# Substitutions in a nanobody designed against a DUF371 protein

The target is a DUF371 domain-containing protein from Nitrososphaerota.

Target sequence: MVQDEVIFYGHPNVQSLHGKTVEITKDEHLTLRGDCIIGVRASKACADLDETLKRRLASNDSVVSIEIMVGSETFVINGRGDERISLQNPHDIVIRKTNFVCPRTLSVRCDKASSDVPRKIVKMLQDKDAKGIFRITIE

Starting nanobody, numbered sequentially rather than by an antibody scheme: EVQLVESGGGLVQPGRSLTLSCAASGFTFSNNDVGWYRQAPGKQRELVAAIYRTYIYYADSVKGRFTISRDNAKNSIYLQMNSLRPEDTALYYCAADDRAGDDPYWGQGTQVTVSS

Folding the sequences together gives this model.
Amino acid sequence: MVQDEVIFYGHPNVQSLHGKTVEITKDEHLTLRGDCIIGVRASKACADLDETLKRRLASNDSVVSIEIMVGSETFVINGRGDERISLQNPHDIVIRKTNFVCPRTLSVRCDKASSDVPRKIVKMLQDKDAKGIFRITIE
Amino acid sequence: EVQLVESGGGLVQPGRSLTLSCAASGFTFSNNDVGWYRQAPGKQRELVAAIYRTYIYYADSVKGRFTISRDNAKNSIYLQMNSLRPEDTALYYCAADDRAGDDPYWGQGTQVTVSS
């Protein structure tokens, strides 16, 4: 089992309405056009993740579990690694329901996207002081 | 309708240079993630170079030889390819990701062949 965690914060403009992706970002700003972004001021981007985790994600055989935890609420997304995953982007982390890979892509073929995040969690994340944890696990 | 149109590919000798261009219509490159990918026969499409806001990425195989640039006034991106090698032979694609979360937009591709 290999695991890493990213701390992120809410923003009044969090919408979490995108049908294919979830994103967290180190940026402090979020406009309403960023409808896949669930958190800002992230403590880590792709480039900052654990090196063992990065090597495990760069495999077509890896099964990835992503937990989004805010207060007492938890939402789980399951996805896959991909041999093309590089995790070199220093600003963002993106997970995708599709198989598209770029340096922001953490996981592909995910079973859920930002539109699937419970609206209770989304409303909590519309508070700029709300703290979330993005936990990545590969068994 | 979004269109990405690549140009500048061709047959060149090893050690020579080539410049690829990609012009967008219906899409604005500024403030979006843009890049060049390539696909050699029998291989998966791989990222060659990209601009993510202010961050510029290059694949290890092209560092020091290739330069990506963006001209926002012309809504275009470029790939300057120097010291070309036979292993750079591939179909080169322009791609753009507008963070709306869908798959990226792709051009049709332009062929680069490096051969004696």
């Amino acid at each position: 089992m290999v695991q890493d965690e990213v701390i992120f914060y809410g923003h009044p403009n969090v919408q979490s309405l995108h049908g294919k992706t979830v994103e967290i970002t180190k940026d402090e700003h979020l406009t309403l056009r960023g409808d896949c972004i669930i958190g800002v001021r992230a403590s880590k981007a792709c480039a900052d993740l654990d090196e063992t985790l990065k090597r495990r994600l760069a495999s077509n055989d890896s099964v990835v579990s992503i937990e989004i935890m805010v207060g007492s609420e938890t939402f789980v997304i399951n996805g896959r690694g991909d041999e093309r995953i590089s995790l070199q982007n220093p600003h963002d982390i993106v997970i995708r329901k599709t198989n598209f890979v770029c340096p922001r892509t953490l996981s592909v073929r995910c079973d859920k996207a930002s539109s699937d995040v419970p609206r209770k969690i989304v409303k909590m994340l519309q508070d700029k002081d709300a703290k979330g944890i993005f936990r990545i696990t590969i068994e | 309708e979004v269109q990405l149109v690549e140009s500048g590919g061709g047959l060149v000798q090893p050690g020579r240079s080539l410049t690829l261009s990609c012009a967008a219509s219906g899409f604005t490159f500024s403030n979006n993630d843009v890049g060049w990918y390539r696909q050699a026969p029998g291989k998966q499409r791989e990222l060659v170079a990209a601009i993510y806001r202010t961050y510029i990425y290059y694949a290890d195989s092209v560092k020091g030889r290739f330069t990506i640039s963006r001209d926002n006034a012309k809504n275009s991106i470029y790939l300057q390819m120097n010291s070309l090698r036979p292993e750079d032979t591939a179909l080169y694609y322009c791609a753009a990701d507008d963070r709306a979360g869908d798959d990226p937009y792709w051009g049709q591709g332009t062929q680069v062949t490096v051969s004696s």

Every structure and outcome here is a computed prediction, and none comes from a binding measurement.

## 1. D102G

Predicted affinity increases with D102G in CDR3. The aspartate makes a backbone hydrogen bond to target H18, whereas glycine only grazes that residue, so the local contacts do not explain the gain. It may come from adjustments elsewhere: binder D33, A50 and D97 settle against target C102, P103 and F100, respectively, although binder D103 leaves target T98. This mutant becomes the parent sequence.

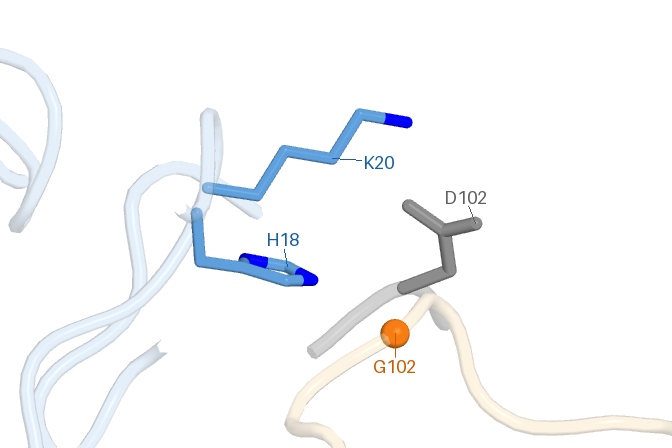
D102G near target H18 and K20, with the old side chain in gray, the new residue in orange and target residues in blue. Throughout, dashed lines are the polar contacts of just the one model drawn; the text goes by what most predictions agree on, which may be fewer bonds.

## 2. Y55F

Y55F, in CDR2, increases predicted affinity. Removing the hydroxyl gives up hydrogen bonding to target Q88, but the ring still lies against target Q88, N89, P90 and P103. Ring packing appears to matter more here than the hydroxyl, whose bonds may not repay the cost of leaving water. F55 is carried forward.

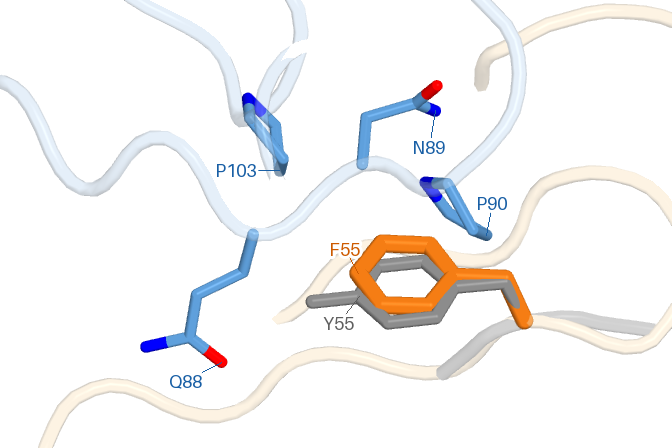
Y55F beside target Q88, N89, P90 and P103.

## 3. F55H

With F55H, predicted affinity is essentially unchanged. The smaller, more polar ring keeps its packing only with target P90 but adds a hydrogen bond to target H91, while binder R53 gains a salt bridge to target D92. These polar contacts plausibly offset the lost packing. The parent sequence keeps F55.

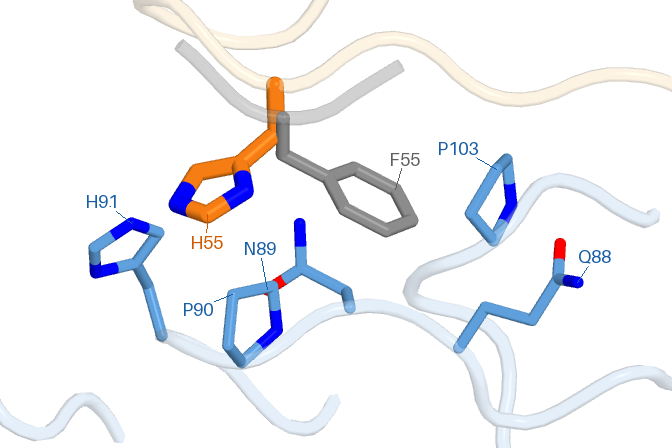
F55H with target Q88, N89, P90, H91 and P103.

## 4. G102A

Adding a methyl group to CDR3 through G102A leaves predicted affinity about the same. In the current parent sequence, G102 makes a backbone hydrogen bond to target H18. Alanine preserves that bond and finds no new partner, so glycine stays.

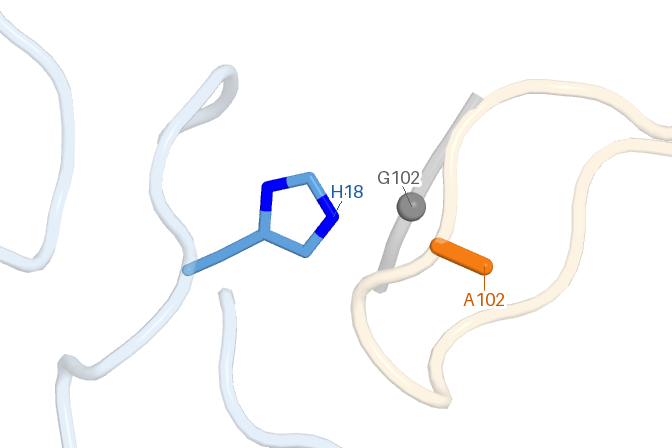
G102A next to target H18.

## 5. R99G

Predicted affinity decreases with R99G in CDR3. Arginine forms salt bridges with target E23, D27 and D92 and a hydrogen bond with target T25, whereas glycine merely brushes target R33 and G34. Pairing with this acidic cluster seems to outweigh the drawback of placing a positive charge near target R104. R99 is retained.

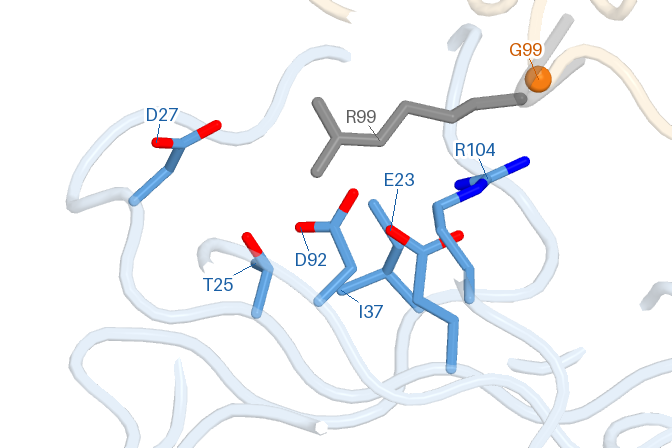
R99G among target E23, T25, D27, I37, D92 and R104.

## 6. G101T+G102L

The CDR3 double substitution G101T+G102L increases predicted affinity greatly. The backbone hydrogen bond of binder position 101 moves from target D35 to H18. Position 102 gives up its own bond to H18 and lays its leucine against target G19 and K20. Binder R99 loses its salt bridge to target D27 but gains contact with target C36.

Leucine can cover the nonpolar stem of a lysine, and replacing adjacent glycines may also stiffen the loop. Either effect could help, and neither substitution can be credited alone. Both enter the parent sequence.

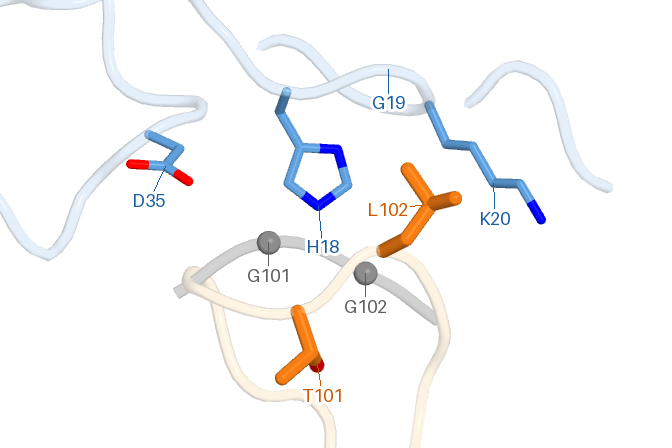
G101T+G102L with target H18, G19, K20 and D35.

## 7. R99Y

R99Y brings a large decrease in predicted affinity. In the parent sequence, arginine runs along target E23, C36 and I37 and pairs its charge with target E23 and D92. Tyrosine makes only glancing contacts with target E23, R33 and R104. Together with the glycine mutant, this suggests that bulk cannot replace a long, flexible, positive side chain. Arginine stays.

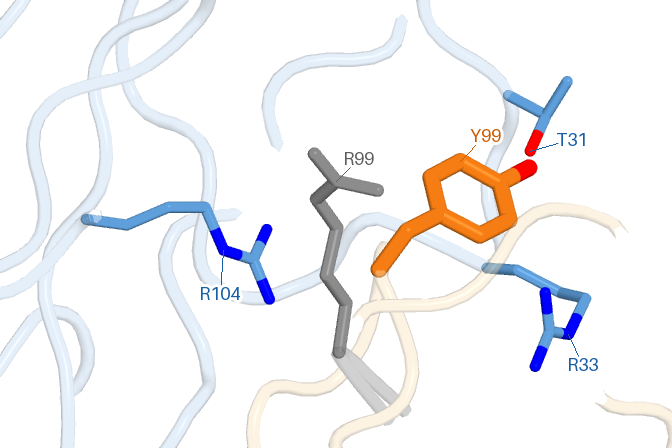
R99Y near target T31, R33 and R104, with the old binder superimposed on the new pose.

## 8. D97T

Predicted affinity decreases sharply when CDR3 carries D97T. Aspartate forms salt bridges with target R96 and R104 and rests against target F100. Neutral threonine loses the bridges and scarcely reaches F100 or R104. A new salt bridge between binder D98 and target R33 apparently cannot compensate, and the substitution is dropped.

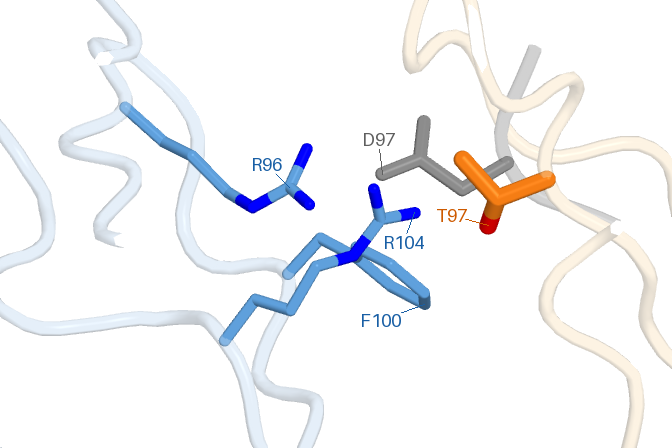
D97T facing target R96, F100 and R104.

## 9. D97Y

D97Y, which puts an aromatic ring at the same position, decreases predicted affinity greatly. Tyrosine maintains the packing against target F100 but loses the salt bridges to target R96 and R104. Since keeping that packing does not rescue the mutant, negative charge is probably the main contribution of D97, which remains in place.

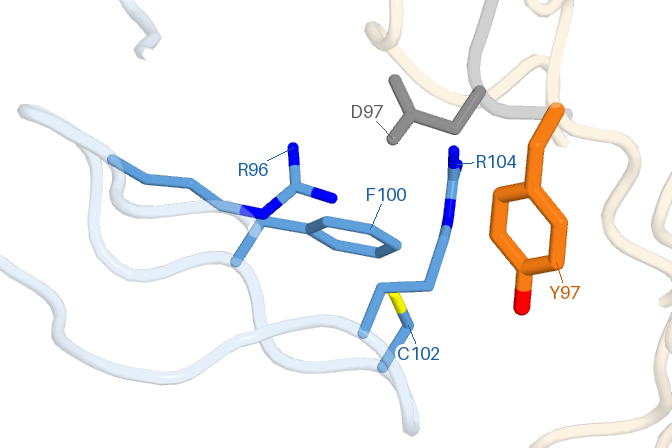
D97Y with target R96, F100, C102 and R104.

## 10. D103Q

The CDR3 mutant D103Q shows a steep decrease in predicted affinity. Aspartate lies against target K20 and forms a salt bridge with it, while glutamine finds no lasting contact with the target. Losing the charge pair is a likely cause, since a neutral amide cannot reproduce it. The parent sequence keeps D103.

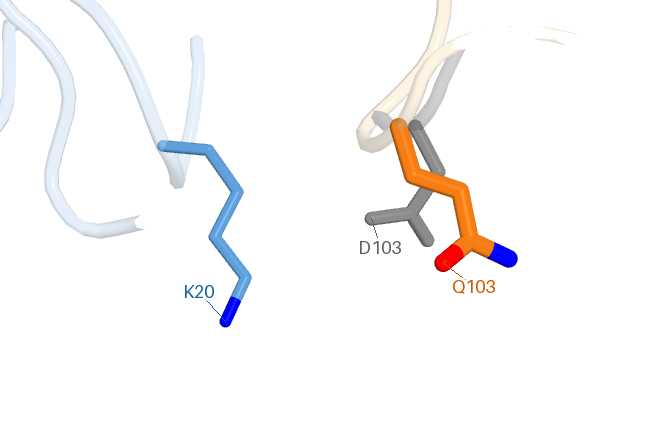
D103Q beside target K20.

## 11. F55R

With F55R in CDR2, predicted affinity decreases greatly. Phenylalanine covers target Q88, N89, P90 and P103, but arginine only skims target P90 and H91. Framework contacts also disappear, including binder L47 with target C102 and binder Y57 with target S86. This proline-containing surface seems to suit a flat ring better than a flexible, charged chain, and F55 is retained.

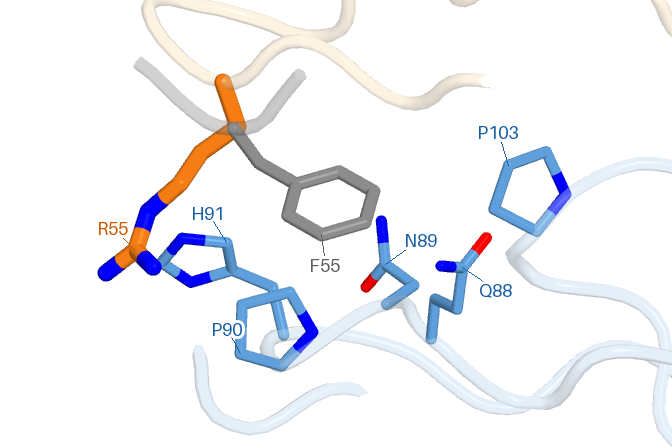
F55R near target Q88, N89, P90, H91 and P103.

## 12. A100E

Predicted affinity holds steady with A100E in CDR3. Alanine makes only marginal contact with target R33 and D35, whereas glutamate leans against R33 and forms a salt bridge with it. An added charge pair need not give a net gain, perhaps because the side chains must shed water and lose mobility to form it. The substitution is not carried forward.

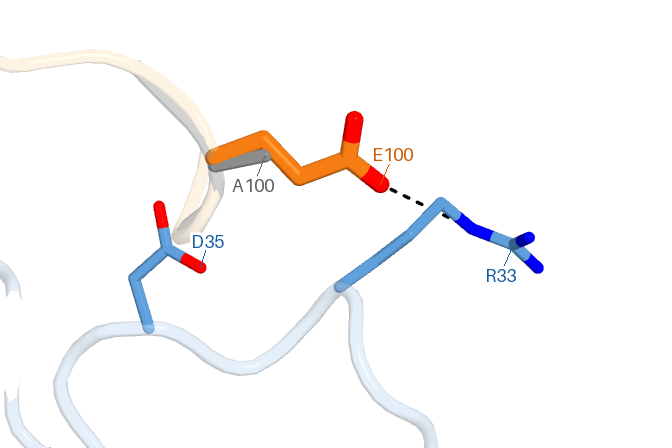
A100E with target R33 and D35.

## 13. D97N+L102D

Combining the CDR3 substitutions D97N+L102D causes a large decrease in predicted affinity. Asparagine still contacts target F100 but loses the salt bridges to target R96 and R104. The new aspartate at binder position 102 pairs with target R104, yet it sits near the like charge of target E23, and the leucine's packing against target G19 and K20 is gone. Either substitution could be costly, and neither is kept.

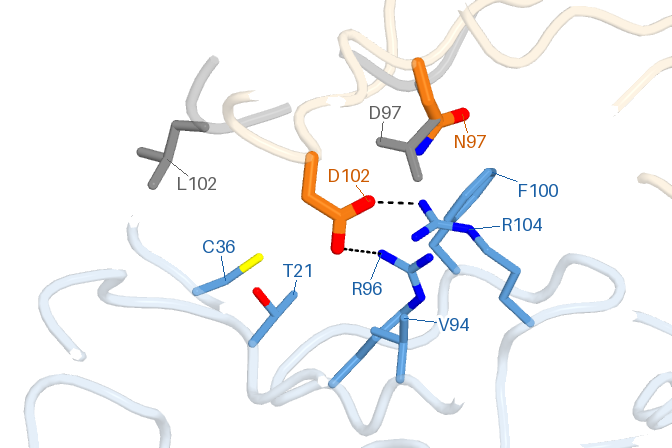
D97N+L102D among target T21, C36, V94, R96, F100 and R104, with the old binder superimposed on the new pose.

## 14. D97N+D103E

For D97N+D103E, predicted affinity decreases sharply. Glutamate preserves both the packing and the salt bridge with target K20. Asparagine offers only a hydrogen bond to target R104, in place of charge pairing with target R96 and R104 and contact with F100. This points to binder position 97 as the likelier cause, although D103E is not tested alone. The parent sequence is unchanged.

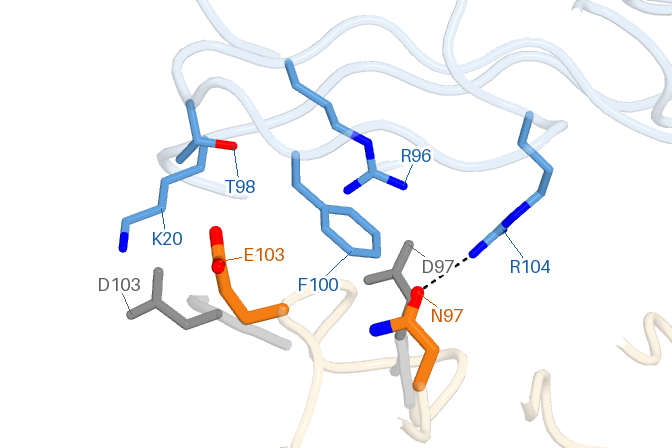
D97N+D103E with target K20, R96, T98, F100 and R104.

## 15. D103W

D103W decreases predicted affinity by a wide margin. Tryptophan still lies against target K20 but cannot form the salt bridge, and new contacts from binder L102 to target T21 and C36 do not make up the difference. Like glutamine, it suggests that this lysine calls for an opposite charge. D103 stays.

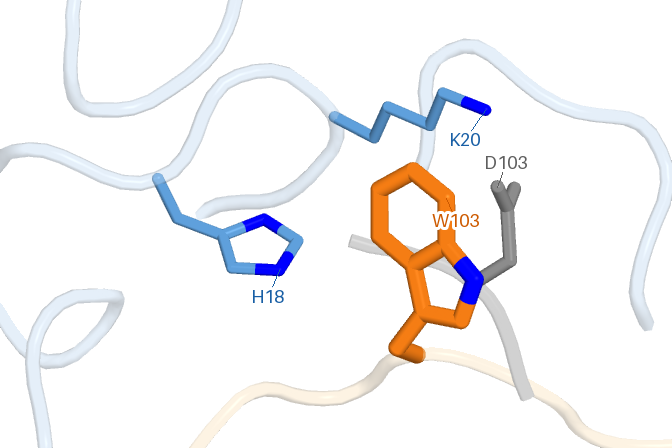
D103W beside target H18 and K20.

## 16. Y52G

Removing a CDR2 side chain with Y52G decreases predicted affinity. Tyrosine rests against target H91 and R104 and hydrogen bonds to target D92, while glycine has no persistent contact. Binder R53 also loses its hold on target H91, and binder D33 its salt bridge to target R104, although binder T54 picks up H91. The tyrosine may therefore support its neighbors as well as make contacts of its own, and it is retained.

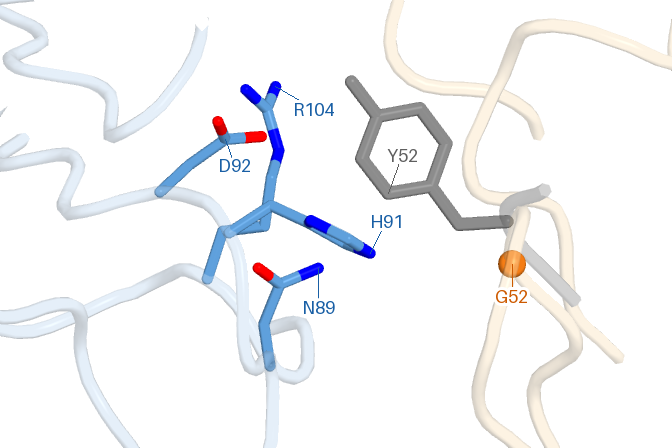
Y52G with target N89, H91, D92 and R104.

## The resulting design and what the target favors

The best design overall is mutant 6, which differs from the start by Y55F+G101T+D102L. Its predicted affinity is far higher than that of the starting nanobody, and its interface is modelled with confidence.

Final sequence: EVQLVESGGGLVQPGRSLTLSCAASGFTFSNNDVGWYRQAPGKQRELVAAIYRTFIYYADSVKGRFTISRDNAKNSIYLQMNSLRPEDTALYYCAADDRATLDPYWGQGTQVTVSS

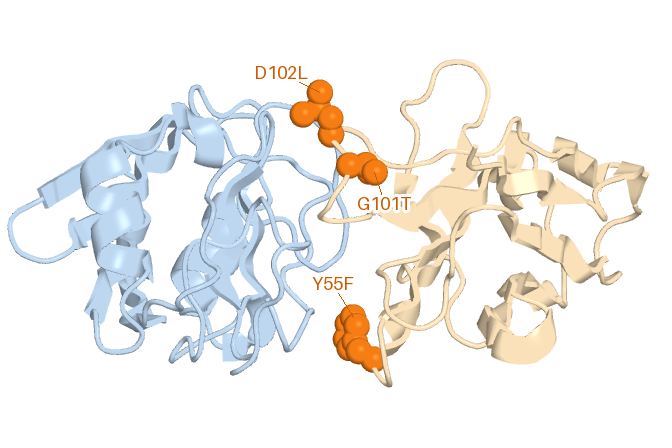
The whole final complex, with the target in pale blue, the binder in pale orange and the side chains that differ from the start as orange spheres.

The predictions favor a CDR3 whose charges complement the target: aspartate at binder position 97 for target R96 and R104, arginine at 99 for target E23 and D92, and aspartate at 103 for target K20. They also favor binder T101 and L102 as a pair, with a backbone hydrogen bond to target H18 and a nonpolar side chain over target G19 and K20.

In CDR2, the predictions favor rings. Binder Y52 sits against target H91 and R104, and F55 covers the surface around target P90 and P103, where histidine does about as well. Binder framework residues Y37 and W106 cover target F100, and L47 meets target C102 and P103, though no mutant tests these positions.

The changes to avoid in the binder, on these predictions, are neutralizing D97 or D103, giving up the charge and reach of R99, stripping the side chain from Y52, and placing arginine at 55 or aspartate at 102. A large aromatic side chain does not replace the charge pairing at 97, 99 or 103.